A lone tyrosine, set on a β-strand amid phenylalanines, arginines and lysines, marks the binding site studied here on the ribonuclease P protein component of Ferroacidibacillus organovorans. A 67-residue minibinder was edited against this site, each step being made on the running best. All structures and outcomes came from computational prediction, and none was measured in an assay.

Target sequence: MMMSVLTRMTLRGHRMRSNREFRFVFTRGRSQANKYYVLYVTPKQKSEPSKIGLSVSKKVGNAVIRNRVKRILREILRQRIPRFSEGYDIVIIARKDASAISFRESEAAIDALLKRIKLI

Starting binder sequence: ETYRHKAFFLEAKSKEEAEELVREVARAQGFTDLDEIVAEMEKNDNGQYEVELKRGTNIVRIFVALQ

Modelled complex:
Amino acid sequence: MMMSVLTRMTLRGHRMRSNREFRFVFTRGRSQANKYYVLYVTPKQKSEPSKIGLSVSKKVGNAVIRNRVKRILREILRQRIPRFSEGYDIVIIARKDASAISFRESEAAIDALLKRIKLI
Amino acid sequence: ETYRHKAFFLEAKSKEEAEELVREVARAQGFTDLDEIVAEMEKNDNGQYEVELKRGTNIVRIFVALQ
């Protein structure tokens, strides 16, 4: 099965980096939170590629720890984005406690938020 | 547990102005430990200042981008 243009662009590192993009999602987006993560989402048209923004403050840990958290979140979202019915701009905020949990625990925590916000 | 999250995204010209904005938002949100809150403000990996305020499961997060 051919990968969609949307999924390919996300996998190629089209990442949210500008303050304007973050401000838009935080101002207009819907959110869900638990102990580990906060999820913000704004819908886009299906033909537009999803963008993923990550916010990981230094309270989460040193650079090695923060990079691990980012890698985990990117892989979780990479696996799920092709199954979304629309394009989305998504910001995930890692809370302090996110540094202490495994990939599988992070998956469960993110899936709970995605279900609550009705993306899955 | 159900968490409520509210984010403020502001702009400032300096760290000092960012600290003032964090105090103003924190006070408006009903927090009183303003010096401790400002002391917790740090840059994130996107270059924005960021601080989390919480009261139980109500979370307020403030982002301040430098111009």

In the starting model, the binder's first strand lay across the target's Tyr40, Phe26 and Phe22. Its second strand and the adjoining loop ran past the target's Ser55 toward Lys59, Arg66 and Lys70, while its third and fourth strands faced Ser55, Ile93 and Arg95.

## Step 1: Glu50→Gln

Glu50→Gln was judged neutral for predicted binding. On the binder's third strand, Glu50 had hydrogen-bonded to the target's Ser55. Glutamine kept that bond and added contact with Ser57, suggesting that a polar group of this size sufficed without a charge. The edit was not carried forward.

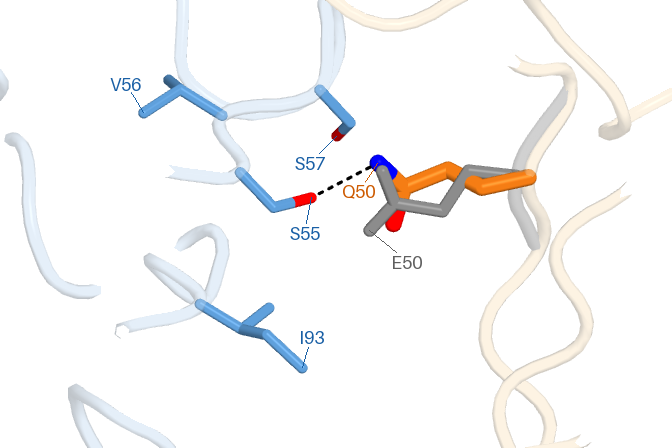
Glu50→Gln beside the target's Ser55, Val56, Ser57 and Ile93, with the old side chain gray, the new one orange and target residues blue. Each close-up shows one of several predicted models, with close polar atoms joined by dashes; the text goes by what most predictions agree on, which may be fewer bonds.

## Step 2: Glu52→Leu

According to the model, Glu52→Leu likely diminished binding by a large margin. Glu52, also on the third strand, had formed a salt bridge with the target's Arg95, whereas leucine found no stable partner. The binder's Ile59 lost Arg95 too, and contacts with the target's Lys59 thinned. A hydrocarbon side chain apparently could not replace the charge pair, and Glu52 stayed.

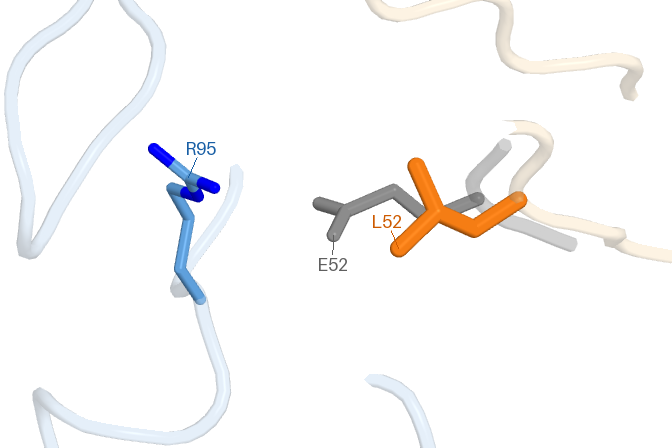
Glu52→Leu with the target's Arg95.

## Step 3: Ala7→Met

The binder bearing Ala7→Met was predicted to engage the target far less tightly than the running best. Ala7, on the first strand, had rested against the target's Phe26 and Tyr40, with its backbone hydrogen-bonded to Tyr40. Methionine touched both rings but lost the bond, perhaps because its longer side chain pushed the strand away. Alanine was retained.

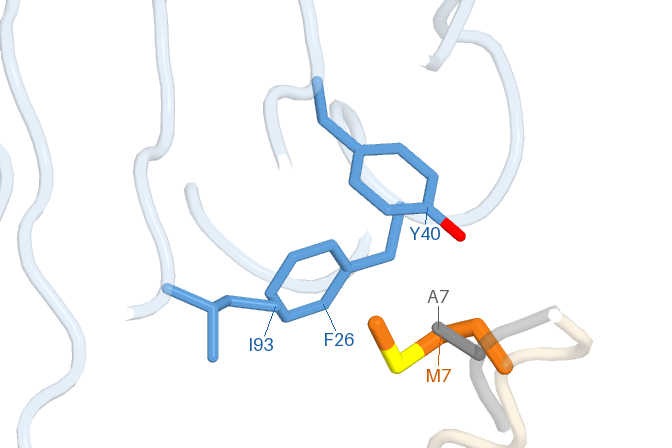
Ala7→Met with the target's Phe26, Tyr40 and Ile93.

## Step 4: Glu11→Ser

Glu11→Ser came out neutral for computed binding. Further along the first strand, a salt bridge to the target's Arg23 gave way to a hydrogen bond with the same residue. The smaller, uncharged partner seemed adequate there, but the running best was unchanged.

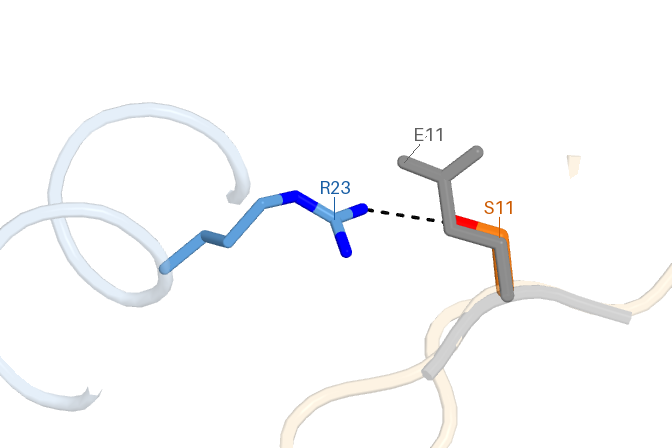
Glu11→Ser with the target's Arg23.

## Step 5: Glu52→Gln

By the model's account, Glu52→Gln likely weakened binding severely. Glutamine preserved the shape of the third-strand glutamate but lacked the charge that had paired with the target's Arg95. No reliable complex was obtained, so new contacts could not be read. Together with the leucine result, this pointed to a need for the negative charge itself. The edit was discarded.

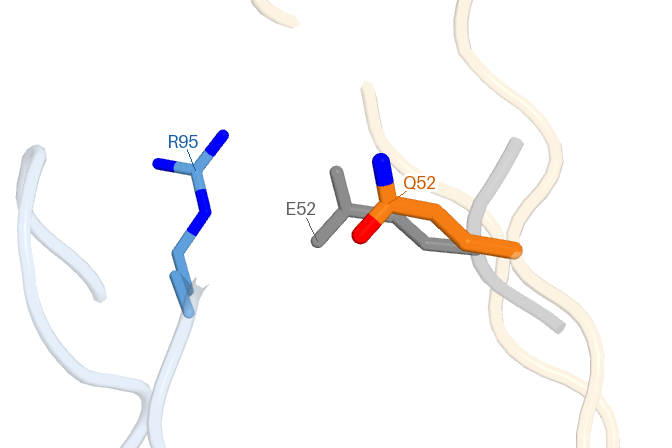
Glu52→Gln shown with Arg95 of the target.

## Step 6: Tyr3→Glu

With Tyr3→Glu, the binder was expected to hold the target less tightly than the running best. Tyr3, in the N-terminal loop, had lain against the target's Ala33, Asn34 and Lys35. Glutamate left that patch for a salt bridge with Arg95, and the binder's Ile59 lost contact with that arginine. The new charge pair apparently did not repay the lost packing, so tyrosine was kept.

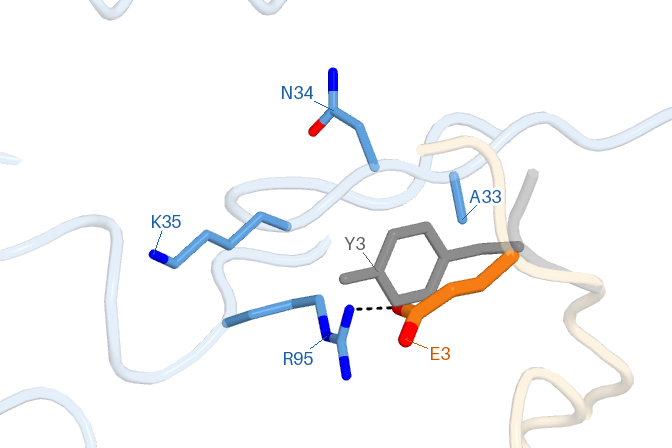
Tyr3→Glu with the target's Ala33, Asn34, Lys35 and Arg95.

## Step 7: Glu40→Gly

Glu40→Gly counted as neutral for modelled binding. Glu40, in the binder's second helix, had packed against the target's Lys59 and formed a salt bridge with it. Glycine hardly reached the lysine, and the binder's Glu42 lost its bridge as well, while Asn44 and Asp45 gained contacts with the target's Ser57 and Val56, respectively. The Lys59 pairings were either dispensable or offset by those gains. The edit was not adopted.

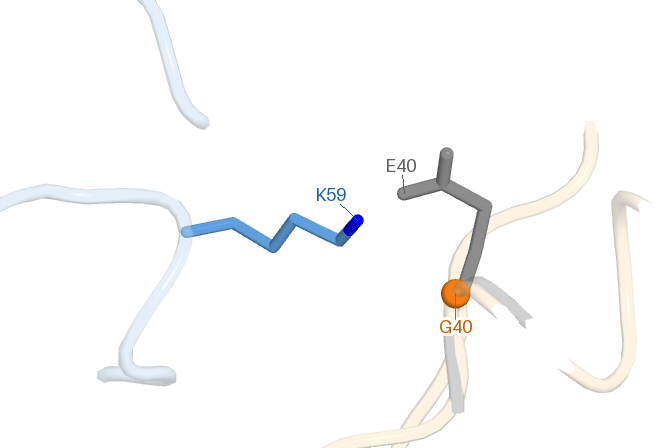
Glu40→Gly with the target's Lys59.

## Step 8: Asn44→Thr

The model indicated that Asn44→Thr likely reduced binding greatly. Asn44, on the second strand, had hydrogen-bonded to the target's Ser55, and the variant could not be placed with confidence. Threonine is polar too, but it is shorter and branches next to the backbone, so it may have been unable to make the same bond. Asparagine remained.

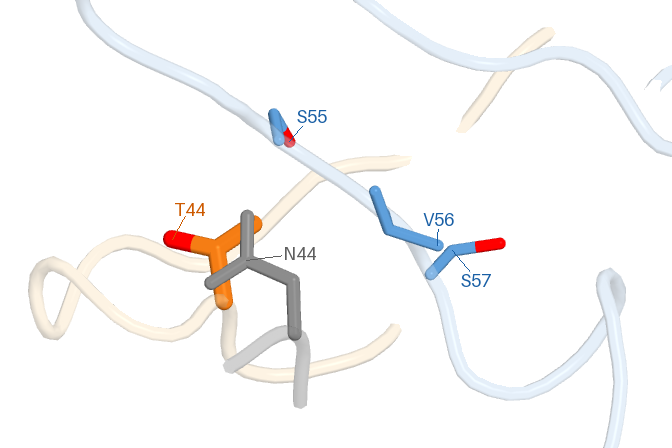
Asn44→Thr with the target's Ser55, Val56 and Ser57.

## Step 9: Ile59→Leu

The binder carrying Ile59→Leu was predicted to engage the target more tightly than the running best. Both side chains packed against the target's Arg95 from the fourth strand, and the binder's Glu50 gained contact with the target's Ser57. Leucine's more distant branch point may have fitted the arginine's aliphatic stem better, although such similar contacts did not clearly explain the gain. This design became the running best.

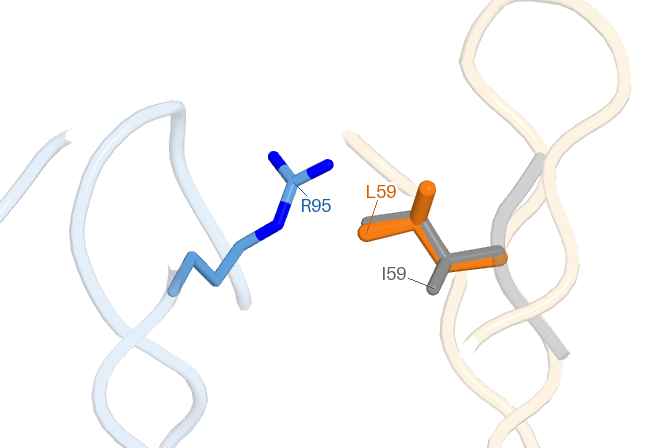
Ile59→Leu with the target's Arg95.

## Step 10: Glu52→Lys

Glu52→Lys was rated a heavy loss for predicted binding. The third-strand salt bridge partner of the target's Arg95 became a like charge, and no trustworthy arrangement emerged. The binder's Lys54 and Arg61 already lay near that arginine, so Glu52 plausibly offset a cluster of positive charge, which none of its replacements could do. The edit was rejected.

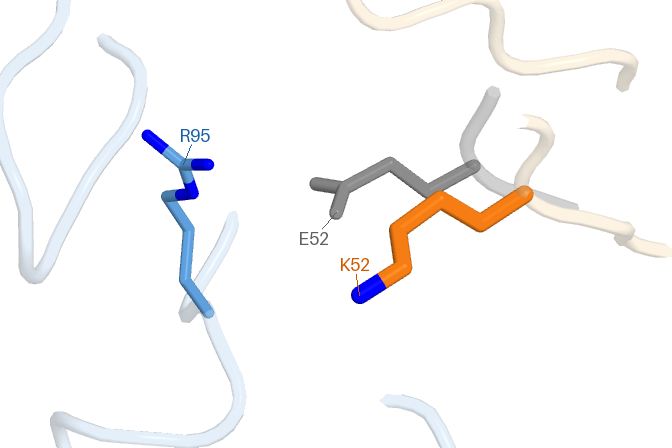
Glu52→Lys beside Arg95 of the target.

## Step 11: His5→Ile

In the model, His5→Ile likely diminished binding. His5, on the first strand, had packed against the target's Val38 and Tyr40, hydrogen-bonded to Tyr40, and made a backbone hydrogen bond to Ser31. Isoleucine kept the packing and extended it over Ser31, Gln32 and Ala33, but made neither bond. Other contacts shifted in both directions. Broader nonpolar contact seemed a poor exchange for the hydrogen bonds, and histidine stayed.

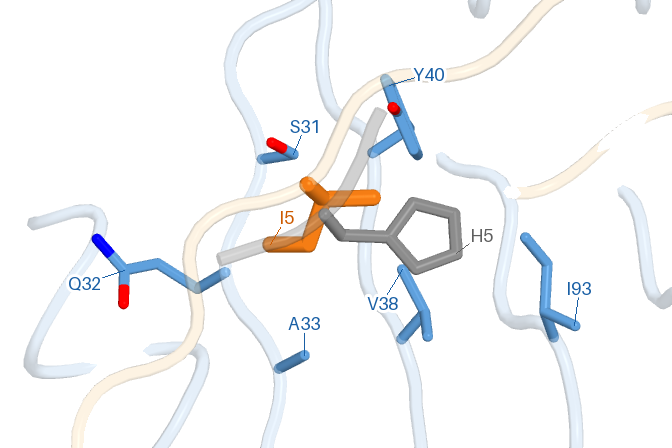
His5→Ile with the target's Ser31, Gln32, Ala33, Val38, Tyr40 and Ile93.

## Step 12: Phe9→Tyr

The Phe9→Tyr variant was computed to bind far less tightly than the running best. From the first strand, Phe9 had nestled among the target's Asn19, Phe22, Arg23 and Phe26. Tyrosine gained a hydrogen bond to Asn19 but lost contact with Phe22. Accommodating the hydroxyl may have displaced the ring from a snug position against this helix. Phenylalanine was retained.

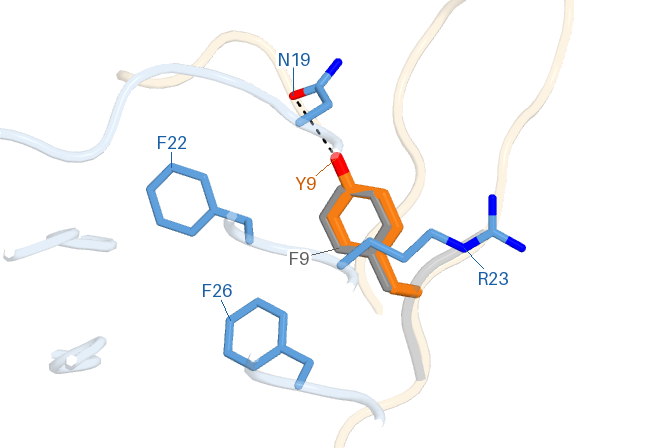
Phe9→Tyr with the target's Asn19, Phe22, Arg23 and Phe26.

## Step 13: Glu50→Tyr

Glu50→Tyr ranked as a major setback for predicted binding. In the running best, this third-strand glutamate hydrogen-bonded to the target's Ser55 and touched Ser57, whereas the variant had no dependable placement. Because glutamine had been tolerated, the ring's bulk and rigidity were likelier causes than the missing charge. The edit was dropped.

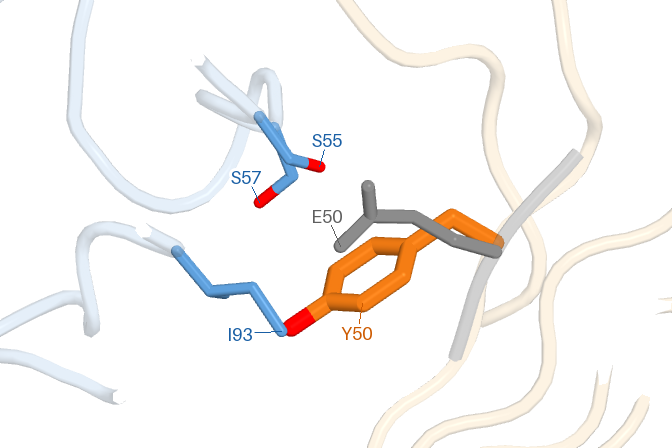
Glu50→Tyr, with the variant laid onto the earlier design's pose, beside the target's Ser55, Ser57 and Ile93.

## Step 14: Gln48→Ser

The prediction was that Gln48→Ser likely lowered binding sharply. Gln48, on the third strand, had hydrogen-bonded to the target's Asn19, which serine scarcely reached. The binder's Ala7 also lost its bond to the target's Tyr40, Phe9 lost Phe22, and Glu42 traded its Lys59 salt bridge for hydrogen bonds to Ser57 and the Lys58 backbone. Glutamine's reach may have helped position the whole sheet, and it was kept.

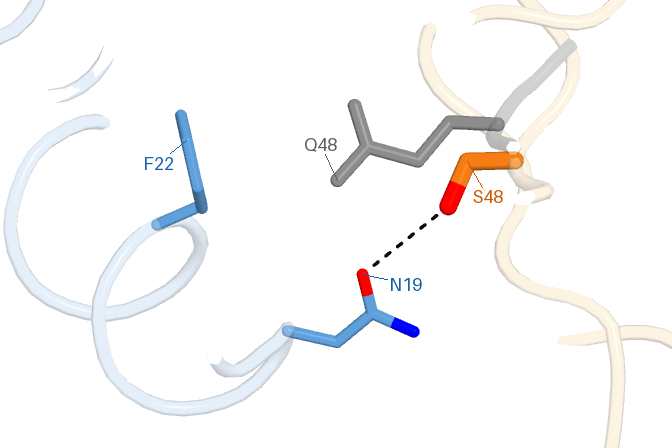
Gln48→Ser with the target's Asn19 and Phe22.

## Step 15: Asp45→Ile

The binder bearing Asp45→Ile was expected to engage the target much more weakly than the running best. Asp45, in the loop between the second and third strands, had packed against the target's Arg66 and Lys70 and formed salt bridges with both. The variant yielded no credible complex, consistent with a nonpolar side chain leaving those charges unpartnered. Aspartate remained.

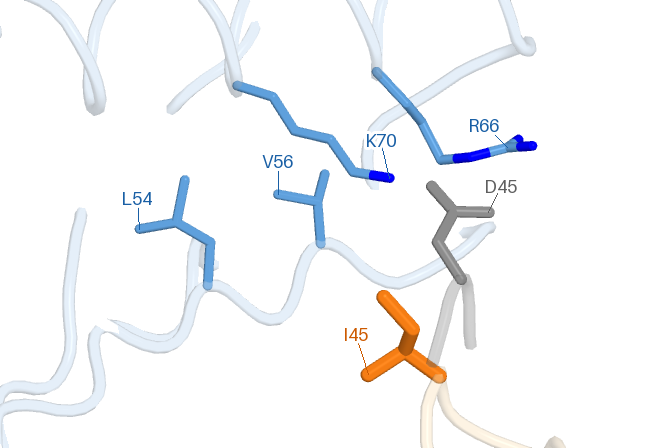
Asp45→Ile with the target's Leu54, Val56, Arg66 and Lys70.

## Step 16: Ala65→Asp

Ala65→Asp was classed as a large loss for modelled binding. Ala65, on the fourth strand, had sat against the target's Asn19, with which aspartate made only glancing contact. The binder's Phe9 lost the target's Phe22 and Phe26, and the binder's Asn46 lost Phe22. A larger, charged group appeared to unsettle the nearby aromatic packing, and the edit was set aside.

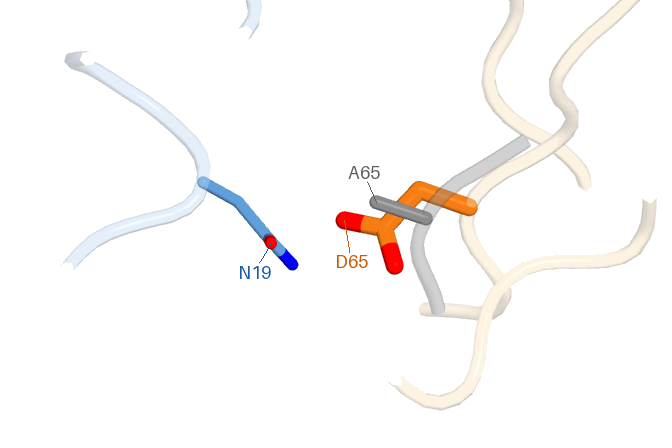
Ala65→Asp with the target's Asn19.

## Step 17: Phe63→Trp

Going by the model, Phe63→Trp likely impaired binding substantially. Phe63, on the fourth strand, had packed against the target's Phe26, Ser55 and Ile93. Tryptophan kept Phe26 and Ile93 but lost Ser55, while the binder's Asn46 and Glu50 lost the target's Phe22 and Ser57, respectively. The larger ring probably wedged the surfaces apart, and phenylalanine stayed.

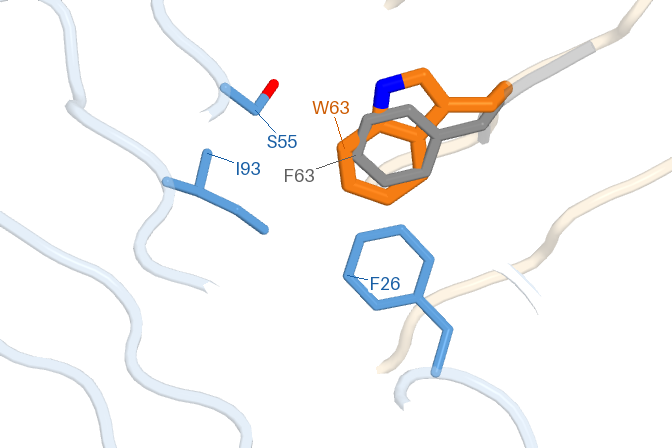
Phe63→Trp with the target's Phe26, Ser55 and Ile93.

## Step 18: Lys43→Glu

With Lys43→Glu, the binder was predicted to engage the target more tightly than the running best. Lys43, on the second strand, had only grazed the target's Lys58. Glutamate packed against it and formed both a salt bridge and a backbone-to-backbone hydrogen bond, although the binder's Glu42 lost its bridge to the target's Lys59. Replacing like charges with opposite ones probably let the strand settle closer. The edit was carried forward.

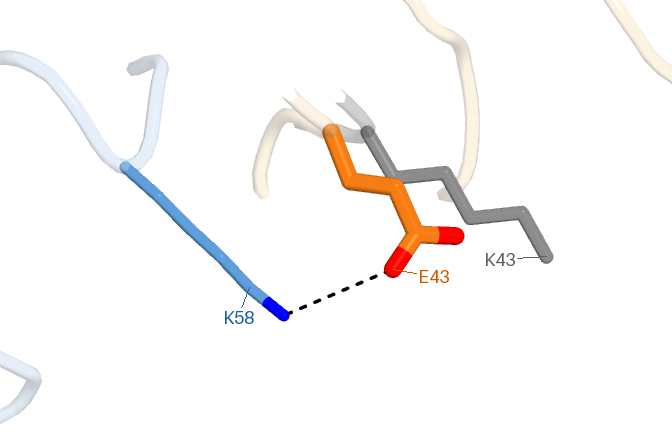
Lys43→Glu with the target's Lys58.

## The final design and the target's preferences

The best design overall carried Ile59→Leu + Lys43→Glu. It was predicted to bind far better than the starting design, with a confidently modelled interface.

Final binder sequence: ETYRHKAFFLEAKSKEEAEELVREVARAQGFTDLDEIVAEMEENDNGQYEVELKRGTNLVRIFVALQ

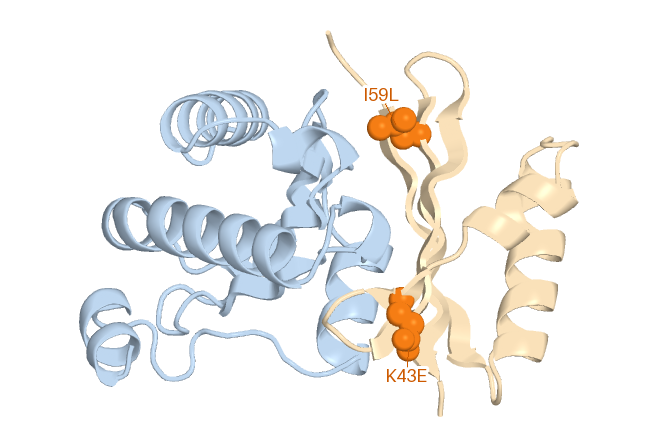
The whole final complex, with the target pale blue, the binder pale orange and the side chains that differ from the start as orange spheres.

The predictions favored acidic residues at particular binder positions: Glu52 opposite the target's Arg95, Asp45 against Arg66 and Lys70, and Glu43 beside Lys58. Charge mattered less at binder positions 11, 40 and 50, and adding it at positions 3 and 65 was unfavorable.

Around the target's Phe22, Phe26, Tyr40 and Ile93, they favored closely fitted packing, with phenylalanine at binder positions 9 and 63 and alanine at 7 and nearby 65. At the margins, the binder's Tyr3 suited the target's Ala33–Lys35 patch, and leucine was preferred to isoleucine at binder position 59, against Arg95.

They also favored hydrogen-bonding side chains of suitable reach: the binder's His5 for the target's Tyr40, Gln48 for Asn19, and Asn44 with either Glu50 or Gln50 for Ser55. The changes to avoid, by these predictions, were removing the acids at binder positions 45 and 52, shortening or replacing those polar partners with nonpolar groups, and adding bulk at positions 7, 9, 50, 63 or 65.